The target was the CRISPR system Cms protein Csm2 from Syntrophobacterales, possibly a single domain of it: MSKQSVKGPLDEHVETFKKELRRLDELTADRLVEIARVVGEDLKVRDIKLNQIRRFLDGVRKVEADLSRRDADFSRVRDKIVLLQPKLAYAAGRHSELRKFAEILEAAVRSGAEKEENFWKLLRFIEGVIAYHRFYGGKES

The starting binder was an antibody Fv: VH: EVQLVQSGAEVKKPGESLKISCKASGYSFSDYAIGWVRQMPGKGLEWMGIIDLYLPLIRYSPSFQGQVTISADKSISTAYLQWSSLKASDTAMYYCARGRQFRYDFDYWGQGTLVTVSS VL: DIQMTQSPSSLSASVGDRVTITCQASQDFIGRFNWYQQKPGKAPKLLIYDASNLETGVPSRFSGSGSGTDFTLTISSLQPEDIATYYCQQSDWGLEYTFGQGTKVEIK

In silico complex, binder last:
């Protein structure tokens, strides 16, 4: 059954969070985690299941694995980070309740593609979002 | 060198309280998680719960929710597992283990704390 | 909630034998799958992470494979020091962890 548009904790924060996440290198750990908590709660409130973003999550795993190699070259990994954006668009195209999430994550992905330090913060952010989604009672499927 | 050093063996009576410790060294404590795993005599490994020190966040296995309390003191890089009232069925070996980011495994383990609860 | 079922519960094999241990999840999951070795009287030790990657210092006779719900640990040539109980484990993005019941490996 299709859900109607629900109000969630992201509703009044999308533009603020996008601005902050575009500059991951300027974001404190405490603030990063707080934004992740709000996004994770919003996913639960909108009844999003992790399977709905599975292609994106799988892409993130592959990029992390590549960057962890001893001979990793960030410029090569950067291209794979950029390719995470179509996976977000695909998820949001299939599930309209993901549009705000996708806007937030696109800002973070852009920042994560700029340099290696930002990519590690992007991973921490995504992990925090998933952790809090599950903490608030979100489900895989 | 990553090390997790647990407090020593305990002999307790039913109804007593207990808090055992797991002191971490050789890494940035706040960047990882600490999981607790029970092993009853002659039995397999049972995950009890985890404290993620970065988020932070505490999660319990459904079987242990309300049975124990997990906590940490970042200032001394120490995690704790605590009972308010021990039962004889709590007799077991208890391990702490470091949870890695991104790989979601337990890559370093403490030596274990044997807890014996008998009247 | 995901259950992890290992087969067999125990086995006895000769030095040099190929040993295969399987682990089946009750449903598909998003996360990681790992193997641990626990020698008698010792703490568990991480053996394989993310289904197929050997942890540092693990002999090359160990290998892991599988995806989805079906995973396999293989010891290509069993050695005396491989006497242990082996556990599979799934992780739900680091929030929940589930161990299999274990497989005890002995030498004839």
């Amino acid at each position: 059954m299709s859900k109607q548009s629900v109000k969630g904790p992201l509703d009044e924060h999308v533009e603020t969070f996008k601005k902050e996440l575009r500059r991951l290198d300027e974001l404190t750990a405490d603030r990063l985690v707080e934004i992740a908590r709000v996004v994770g709660e919003d996913l639960k409130v909108r009844d999003i299941k992790l399977n709905q973003i599975r292609r994106f999550l799988d892409g993130v795993r592959k990029v992390e694995a590549d960057l962890s190699r001893r001979d990793a070259d960030f410029s090569r990994v950067r291209d794979k980070i950029v390719l995470l954006q179509p996976k977000l668009a695909y998820a949001a195209g299939r599930h309209s309740e993901l549009r705000k999430f996708a806007e937030i994550l696109e800002a973070a992905v852009r920042s994560g593609a700029e340099k290696e330090e930002n990519f590690w913060k992007l991973l921490r952010f995504i992990e925090g979002v998933i952790a809090y989604h599950r903490f608030y009672g979100g489900k895989e499927s | 060198e990553v090390q997790l050093v647990q407090s020593g063996a305990e002999v307790k009576k039913p109804g007593e309280s207990l808090k055992i410790s797991c002191k971490a060294s050789g890494y940035s404590f706040s960047d990882y998680a600490i999981g607790w795993v029970r092993q009853m005599p002659g039995k397999g490994l049972e995950w009890m719960g985890i404290i993620d020190l970065y988020l932070p966040l505490i999660r319990y296995s459904p079987s242990f929710q309300g049975q124990v309390t997990i906590s940490a003191d970042k200032s001394i890089s120490t995690a704790y597992l605590q009972w308010s009232s021990l039962k004889a069925s709590d007799t077991a070996m208890y391990y702490c283990a470091r949870g890695r980011q991104f790989r979601y495994d337990f890559d370093y383990w403490g030596q274990g704390t044997l807890v014996t609860v008998s009247s | 909630d995901i259950q992890m079922t290992q087969s067999p519960s125990s086995l006895s094999a000769s030095v040099g034998d190929r040993v295969t241990i399987t682990c089946q999840a009750s449903q598909d999951f998003i996360g990681r799958f790992n193997w641990y070795q626990q020698k008698p009287g010792k703490a568990p030790k991480l053996l394989i992470y993310d289904a197929s990657n050997l942890e540092t210092g693990v002999p090359s006779r160990f290998s892991g494979s599988g995806s989805g719900t079906d995973f396999t640990l293989t010891i290509s040539s069993l050695q005396p020091e491989d006497i242990a109980t082996y556990y599979c484990q799934q992780s739900d993005w680091g929030l929940e962890y589930t161990f299999g019941q274990g497989t005890k490996v002995e030498i004839k």

The site on Csm2 was almost entirely helical. It mixed nonpolar and aromatic residues, including Leu57, Val60, Leu123, Ile130, Tyr132 and Phe135, with the basic Arg54, Arg61, Arg124 and Arg134 and the acidic Glu64, Glu127 and, in a loop, Glu140. Binder residues are marked VH or VL and numbered sequentially along each chain; unmarked residues belong to the target.

Every structure and binding outcome here was computed, not measured. Each step was compared with the current lead, initially the starting Fv, and a mutation was carried forward only if it improved the prediction.

For the first mutation, VH arginine 103 to glutamate in CDR-H3, the model expected binding to fall. The arginine had only grazed Ser68, and the variant could not be placed reliably. An acid here may have been repelled by nearby Glu64.

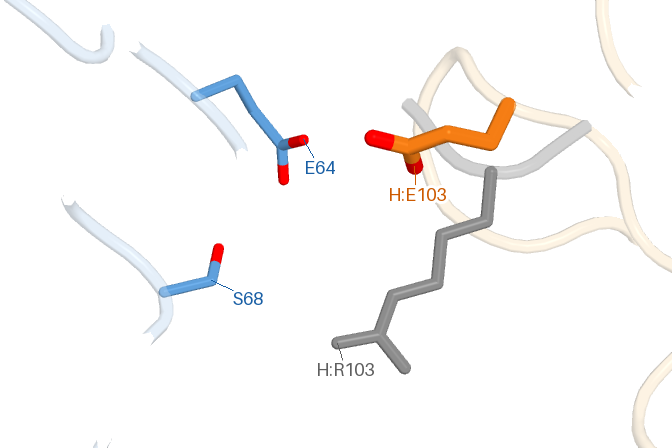
VH arginine 103 to glutamate, overlaid on the earlier pose near Glu64 and Ser68, with the old side chain gray, the new one orange and target residues blue. These views use one predicted model apiece and draw its polar contacts as dashes; the discussion ignores those that don't recur across predictions.

Introduced into the same loop, VH phenylalanine 102 to isoleucine was a predicted setback for binding. The ring had rested against Glu64, Leu123 and Glu127. The variant's pose was uncertain, but a smaller, branched side chain probably could not cover the same surface.

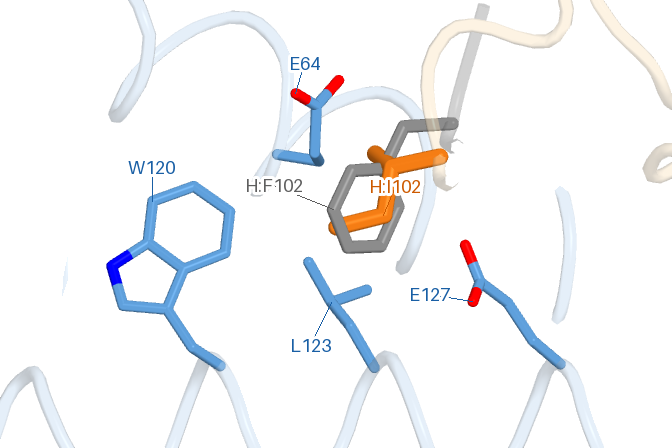
VH phenylalanine 102 to isoleucine, with Glu64, Trp120, Leu123 and Glu127.

Compared with the current lead, VL aspartate 28 to lysine in CDR-L1 produced looser predicted binding. The aspartate had formed a salt bridge with Arg54. No dependable pose emerged for lysine, which would plausibly have turned that attraction into repulsion.

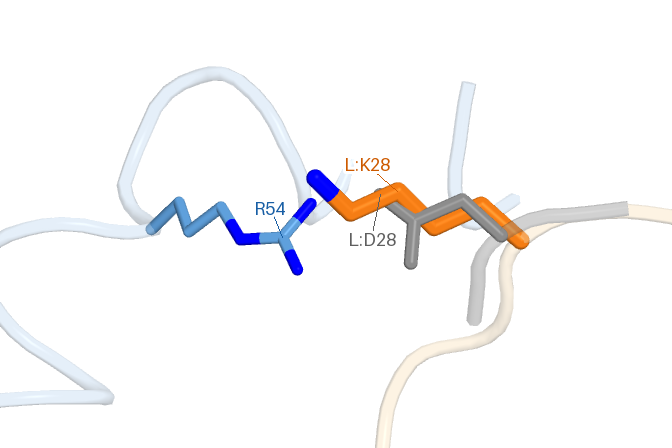
VL aspartate 28 to lysine, overlaid on the earlier pose beside Arg54.

Under VH tyrosine 104 to arginine in CDR-H3, the modelled interface became much stronger, and this variant became the current lead. Both side chains lay against Glu127, but arginine brought a complementary charge, the likely source of the gain. Elsewhere, VL Ile30 reached Leu57, VL Trp93 reached Val60, and VH Arg59 approached the like-charged Arg134. VH Asp31 lost its salt bridge to Arg124, and VL Leu95 left Arg134.

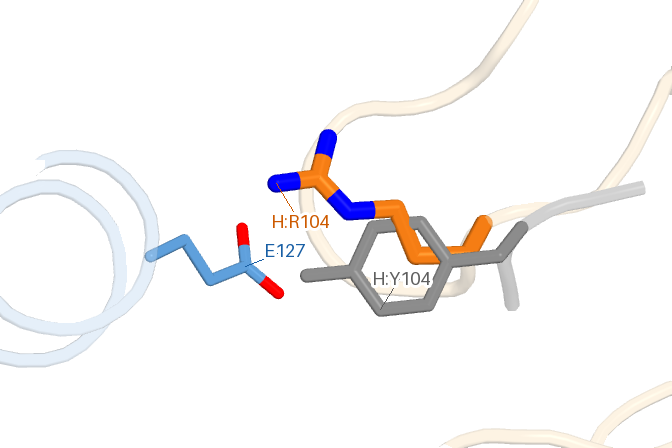
VH tyrosine 104 to arginine, with Glu127.

For VH arginine 59 to aspartate in CDR-H2, the model expected binding to fall sharply. An acid might seem a better neighbor for Arg134, yet the aspartate made no lasting contact with the target. It may have been too short to reach, although that alone would not explain so large a loss.

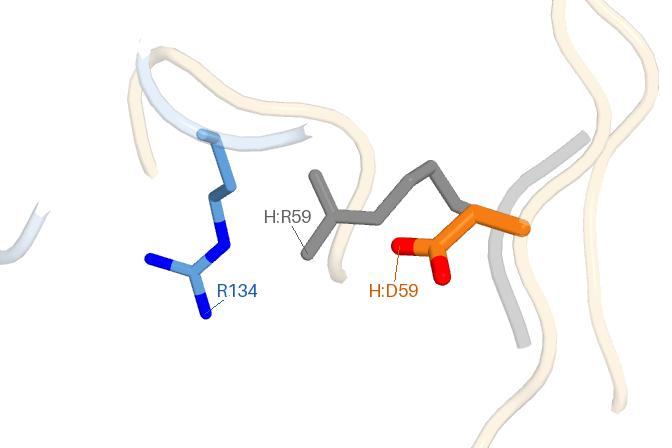
VH arginine 59 to aspartate, with Arg134.

Introduced next, VL aspartate 28 to glutamine was predicted to be roughly neutral for binding, and the current lead stayed. The salt bridge to Arg54 gave way to a faint contact with Glu140. Taken with the lysine result, this suggested that the position could spare its negative charge but poorly tolerated a positive one.

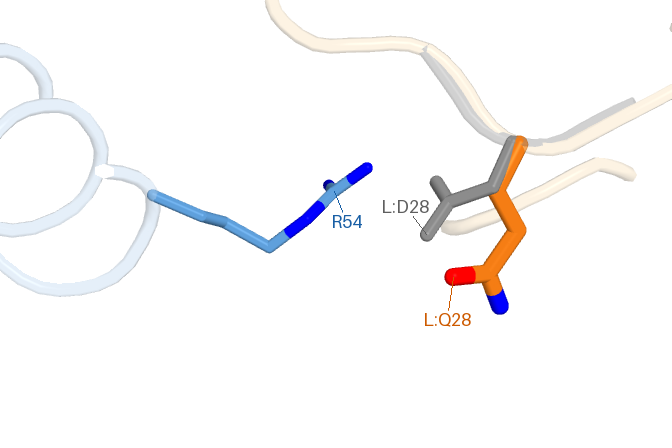
VL aspartate 28 to glutamine, with Arg54.

Against the current lead, VL tryptophan 93 to asparagine in CDR-L3 gave tighter predicted binding and was carried forward. Tryptophan had covered Val60, Leu123, Ile126, Glu127 and Ile130, whereas asparagine kept only Ile130. VH Gln101 gained contact with Glu127, but VH Phe102 left Trp120, VL Ile30 left Leu57, and VL Arg32 lost its salt bridge to Glu64. These mostly lost contacts did not account for the improvement.

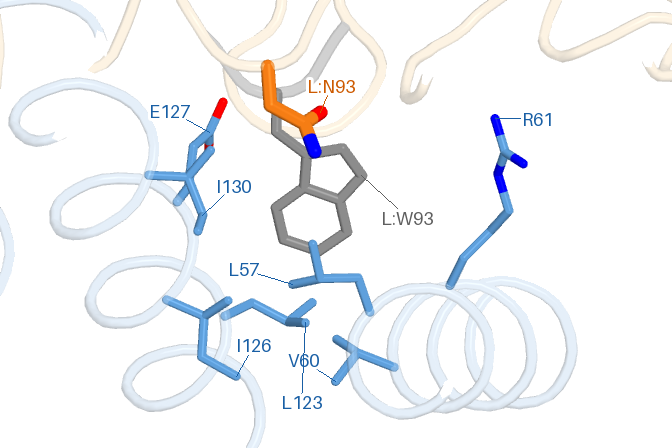
VL tryptophan 93 to asparagine, with Leu57, Val60, Arg61, Leu123, Ile126, Glu127 and Ile130.

Under VH glutamine 101 to arginine in CDR-H3, the modelled interface became much weaker. Glutamine had lain against both Arg124 and Glu127. Arginine formed a salt bridge with Glu127 but also crowded the positive charge of Arg124, and the backbone hydrogen bond between VH Asp31 and Arg124 disappeared. That disturbance apparently outweighed the new ion pair.

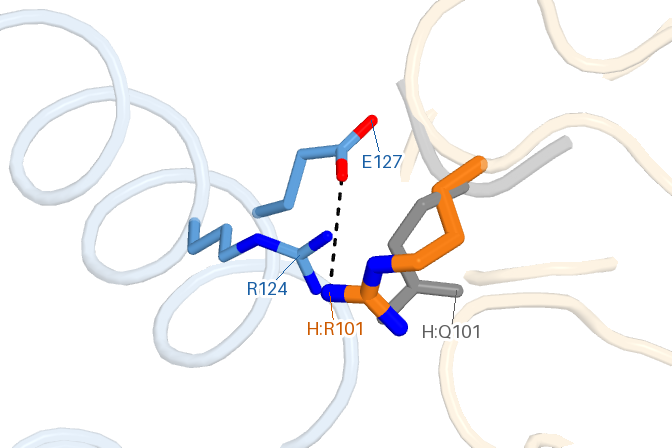
VH glutamine 101 to arginine, with Arg124 and Glu127.

For VL aspartate 50 to glutamate in CDR-L2, the model expected binding to drop steeply. In the current lead, the aspartate only brushed Arg61. One extra methylene brought the carboxylate close to Glu64, so the same charge on a longer side chain probably met repulsion.

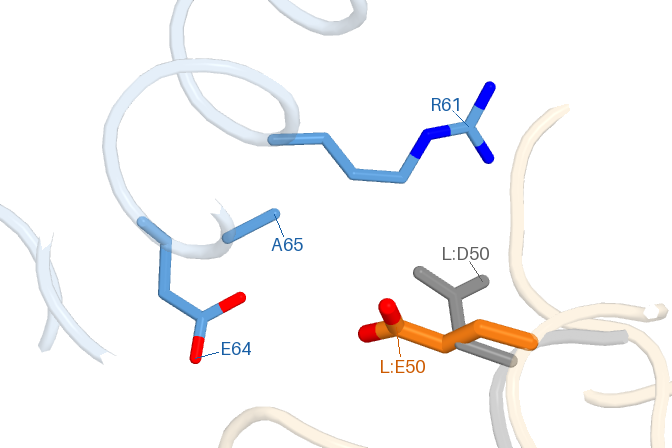
VL aspartate 50 to glutamate, with Arg61, Glu64 and Ala65.

Introduced into CDR-L1, VL arginine 32 to isoleucine was a major predicted setback. The arginine had packed against Arg61 despite their matching charges, and the variant had no trustworthy pose. Arginine's reach may have mattered, as may its ability to pair with Glu64, seen in earlier leads.

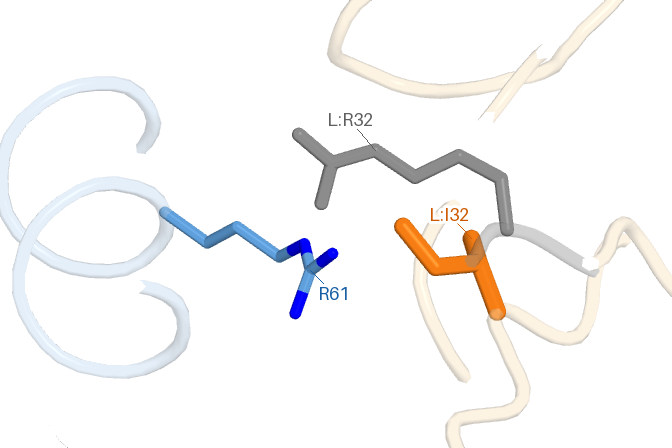
VL arginine 32 to isoleucine, with Arg61.

Relative to the current lead, VH arginine 103 to histidine produced looser predicted binding. By now the arginine formed a salt bridge with Glu64 and a hydrogen bond with Ser68. Histidine, shorter and mostly uncharged, only skimmed Glu64. Together with the glutamate result, this pointed to a preference for a long, positive side chain.

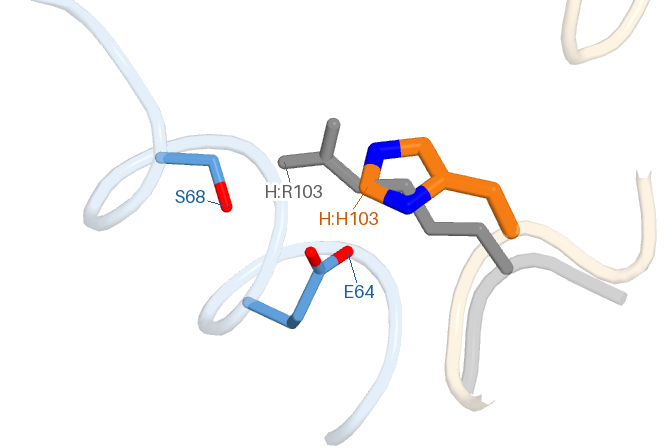
VH arginine 103 to histidine, with Glu64 and Ser68.

Under VH arginine 104 to tyrosine, a return to the starting residue, the modelled interface became far weaker. The arginine's salt bridge with Glu127 was reduced to a glancing contact from the ring. VL Glu96 also lost its salt bridge to Arg134, while VH Arg59 moved away from that residue. Both directions of this swap thus supported a positive charge facing Glu127.

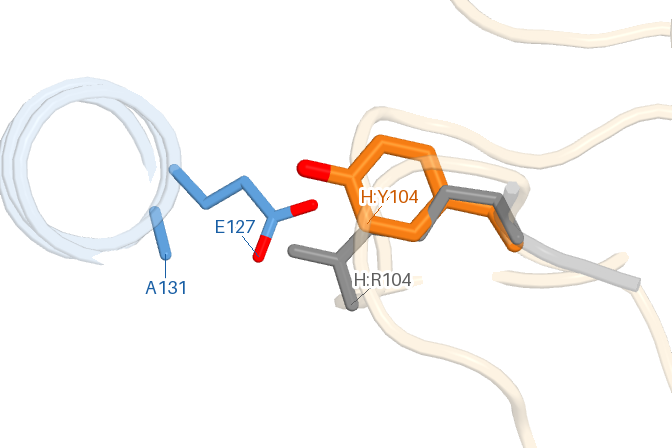
VH arginine 104 to tyrosine, with Glu127 and Ala131.

For VL aspartate 92 to glutamine in CDR-L3, the model expected binding to rise, and the variant became the current lead. Aspartate had paired with Arg134 but also sat near the negative Glu140. Glutamine gave up the salt bridge and touched Glu140 only lightly. Relief from repulsion was presumably worth more than the lost attraction.

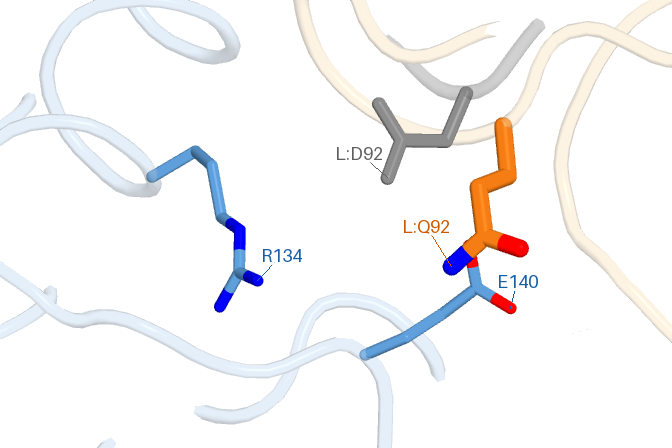
VL aspartate 92 to glutamine, with Arg134 and Glu140.

Introduced into this lead, VL asparagine 93 to tryptophan was a predicted improvement and was kept, restoring the starting residue. Asparagine had contacted Leu50 and Ile130, while the indole spread over Leu57, Val60 and Ile130. VH Phe102 gained a backbone hydrogen bond with Glu127, VH Gln101 left Glu127, and VH Arg59 drew back from Arg134. Since the opposite swap had also helped, tryptophan was not simply the better residue. The neighboring VL Gln92, the only sequence difference between the two comparisons, may have let the ring settle differently.

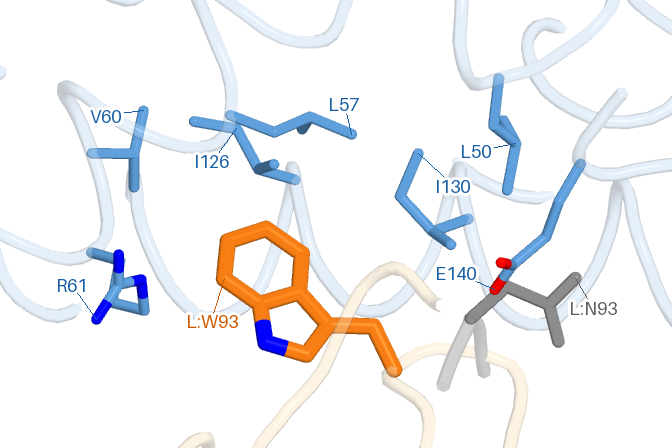
VL asparagine 93 to tryptophan, with Leu50, Leu57, Val60, Arg61, Ile126, Ile130 and Glu140.

Tested against the new current lead, VH glutamine 101 to arginine produced much looser predicted binding. Glutamine had packed against Arg124 and hydrogen-bonded to it. As before, arginine paired with Glu127, placed its charge beside Arg124 and cost VH Asp31 its backbone hydrogen bond. VH Arg59 also returned toward Arg134. The repetition strengthened the case for repulsion by Arg124.

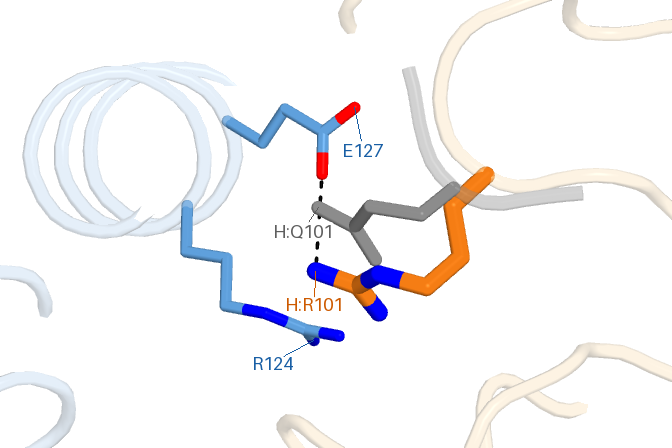
VH glutamine 101 to arginine in the VL Gln92 background, with Arg124 and Glu127.

Under VL phenylalanine 29 to leucine in CDR-L1, the modelled interface became much weaker. Phenylalanine had made a backbone hydrogen bond with Arg54, whereas leucine leaned on Glu140. VL Ile30 lost Glu140, and the salt bridges from VL Asp50 to Arg61 and from VH Arg103 to Glu64 broke. VH Phe102 gained Trp120 and Arg124, and VH Arg59 neared Arg134. Such scattered changes suggested that the ring had helped hold the loop in shape.

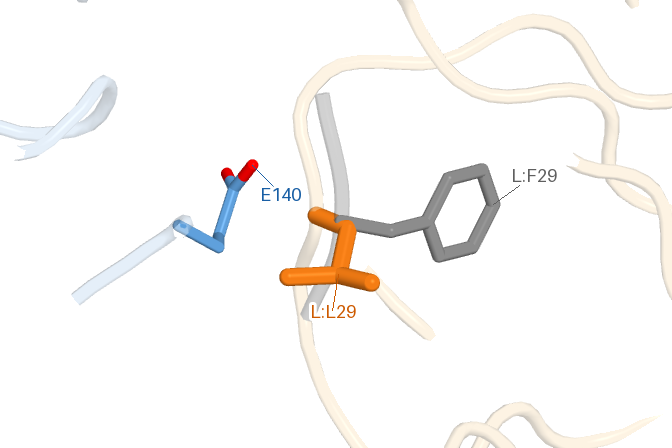
VL phenylalanine 29 to leucine, with Glu140.

The best design overall carried two mutations, VH tyrosine 104 to arginine and VL aspartate 92 to glutamine. It was predicted to bind far better than the starting Fv, with a confidently modelled interface.

Its sequence was: VH: EVQLVQSGAEVKKPGESLKISCKASGYSFSDYAIGWVRQMPGKGLEWMGIIDLYLPLIRYSPSFQGQVTISADKSISTAYLQWSSLKASDTAMYYCARGRQFRRDFDYWGQGTLVTVSS VL: DIQMTQSPSSLSASVGDRVTITCQASQDFIGRFNWYQQKPGKAPKLLIYDASNLETGVPSRFSGSGSGTDFTLTISSLQPEDIATYYCQQSQWGLEYTFGQGTKVEIK

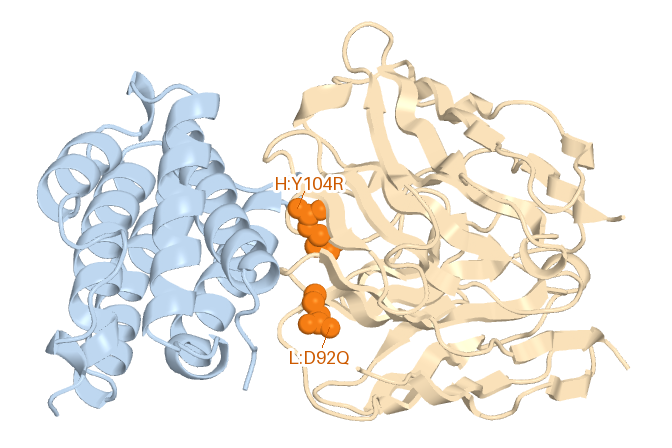
The final complex, with the target pale blue, the binder pale orange and side chains that differ from the start shown as orange spheres.

On this target, the predictions favored long, positive side chains facing the helical glutamates: VH Arg104 at Glu127, and VH Arg103 and VL Arg32 at Glu64. They favored neutral amides where opposite target charges lay close together, with VH Gln101 between Arg124 and Glu127 and VL Gln92 near Arg134 and Glu140. Aromatic rings were preferred at VH Phe102, spread across the center of the site, and at VL Phe29. VL Trp93 suited the nonpolar Leu57, Val60 and Ile130 patch, though it beat asparagine only alongside VL Gln92.

Arg61 was best met by the short VL Asp50, while either aspartate or glutamine served at VL 28. VH Tyr54, VH Leu55, VH Leu57 and VL Ile30 supplied further packing, and VH Asp31 and VL Glu96 engaged Arg124 and Arg134, but none of these was varied.

The predictions disfavored positive charge at VH 101 or VL 28, acids that reached toward Glu64, and smaller replacements for VH Phe102 or VL Phe29. They also disfavored the replacements tried for VH Arg59 and VL Arg32, even though each sat near a target arginine. A charge here had to suit all of its neighbors, and gaining one salt bridge was no assurance of better predicted binding.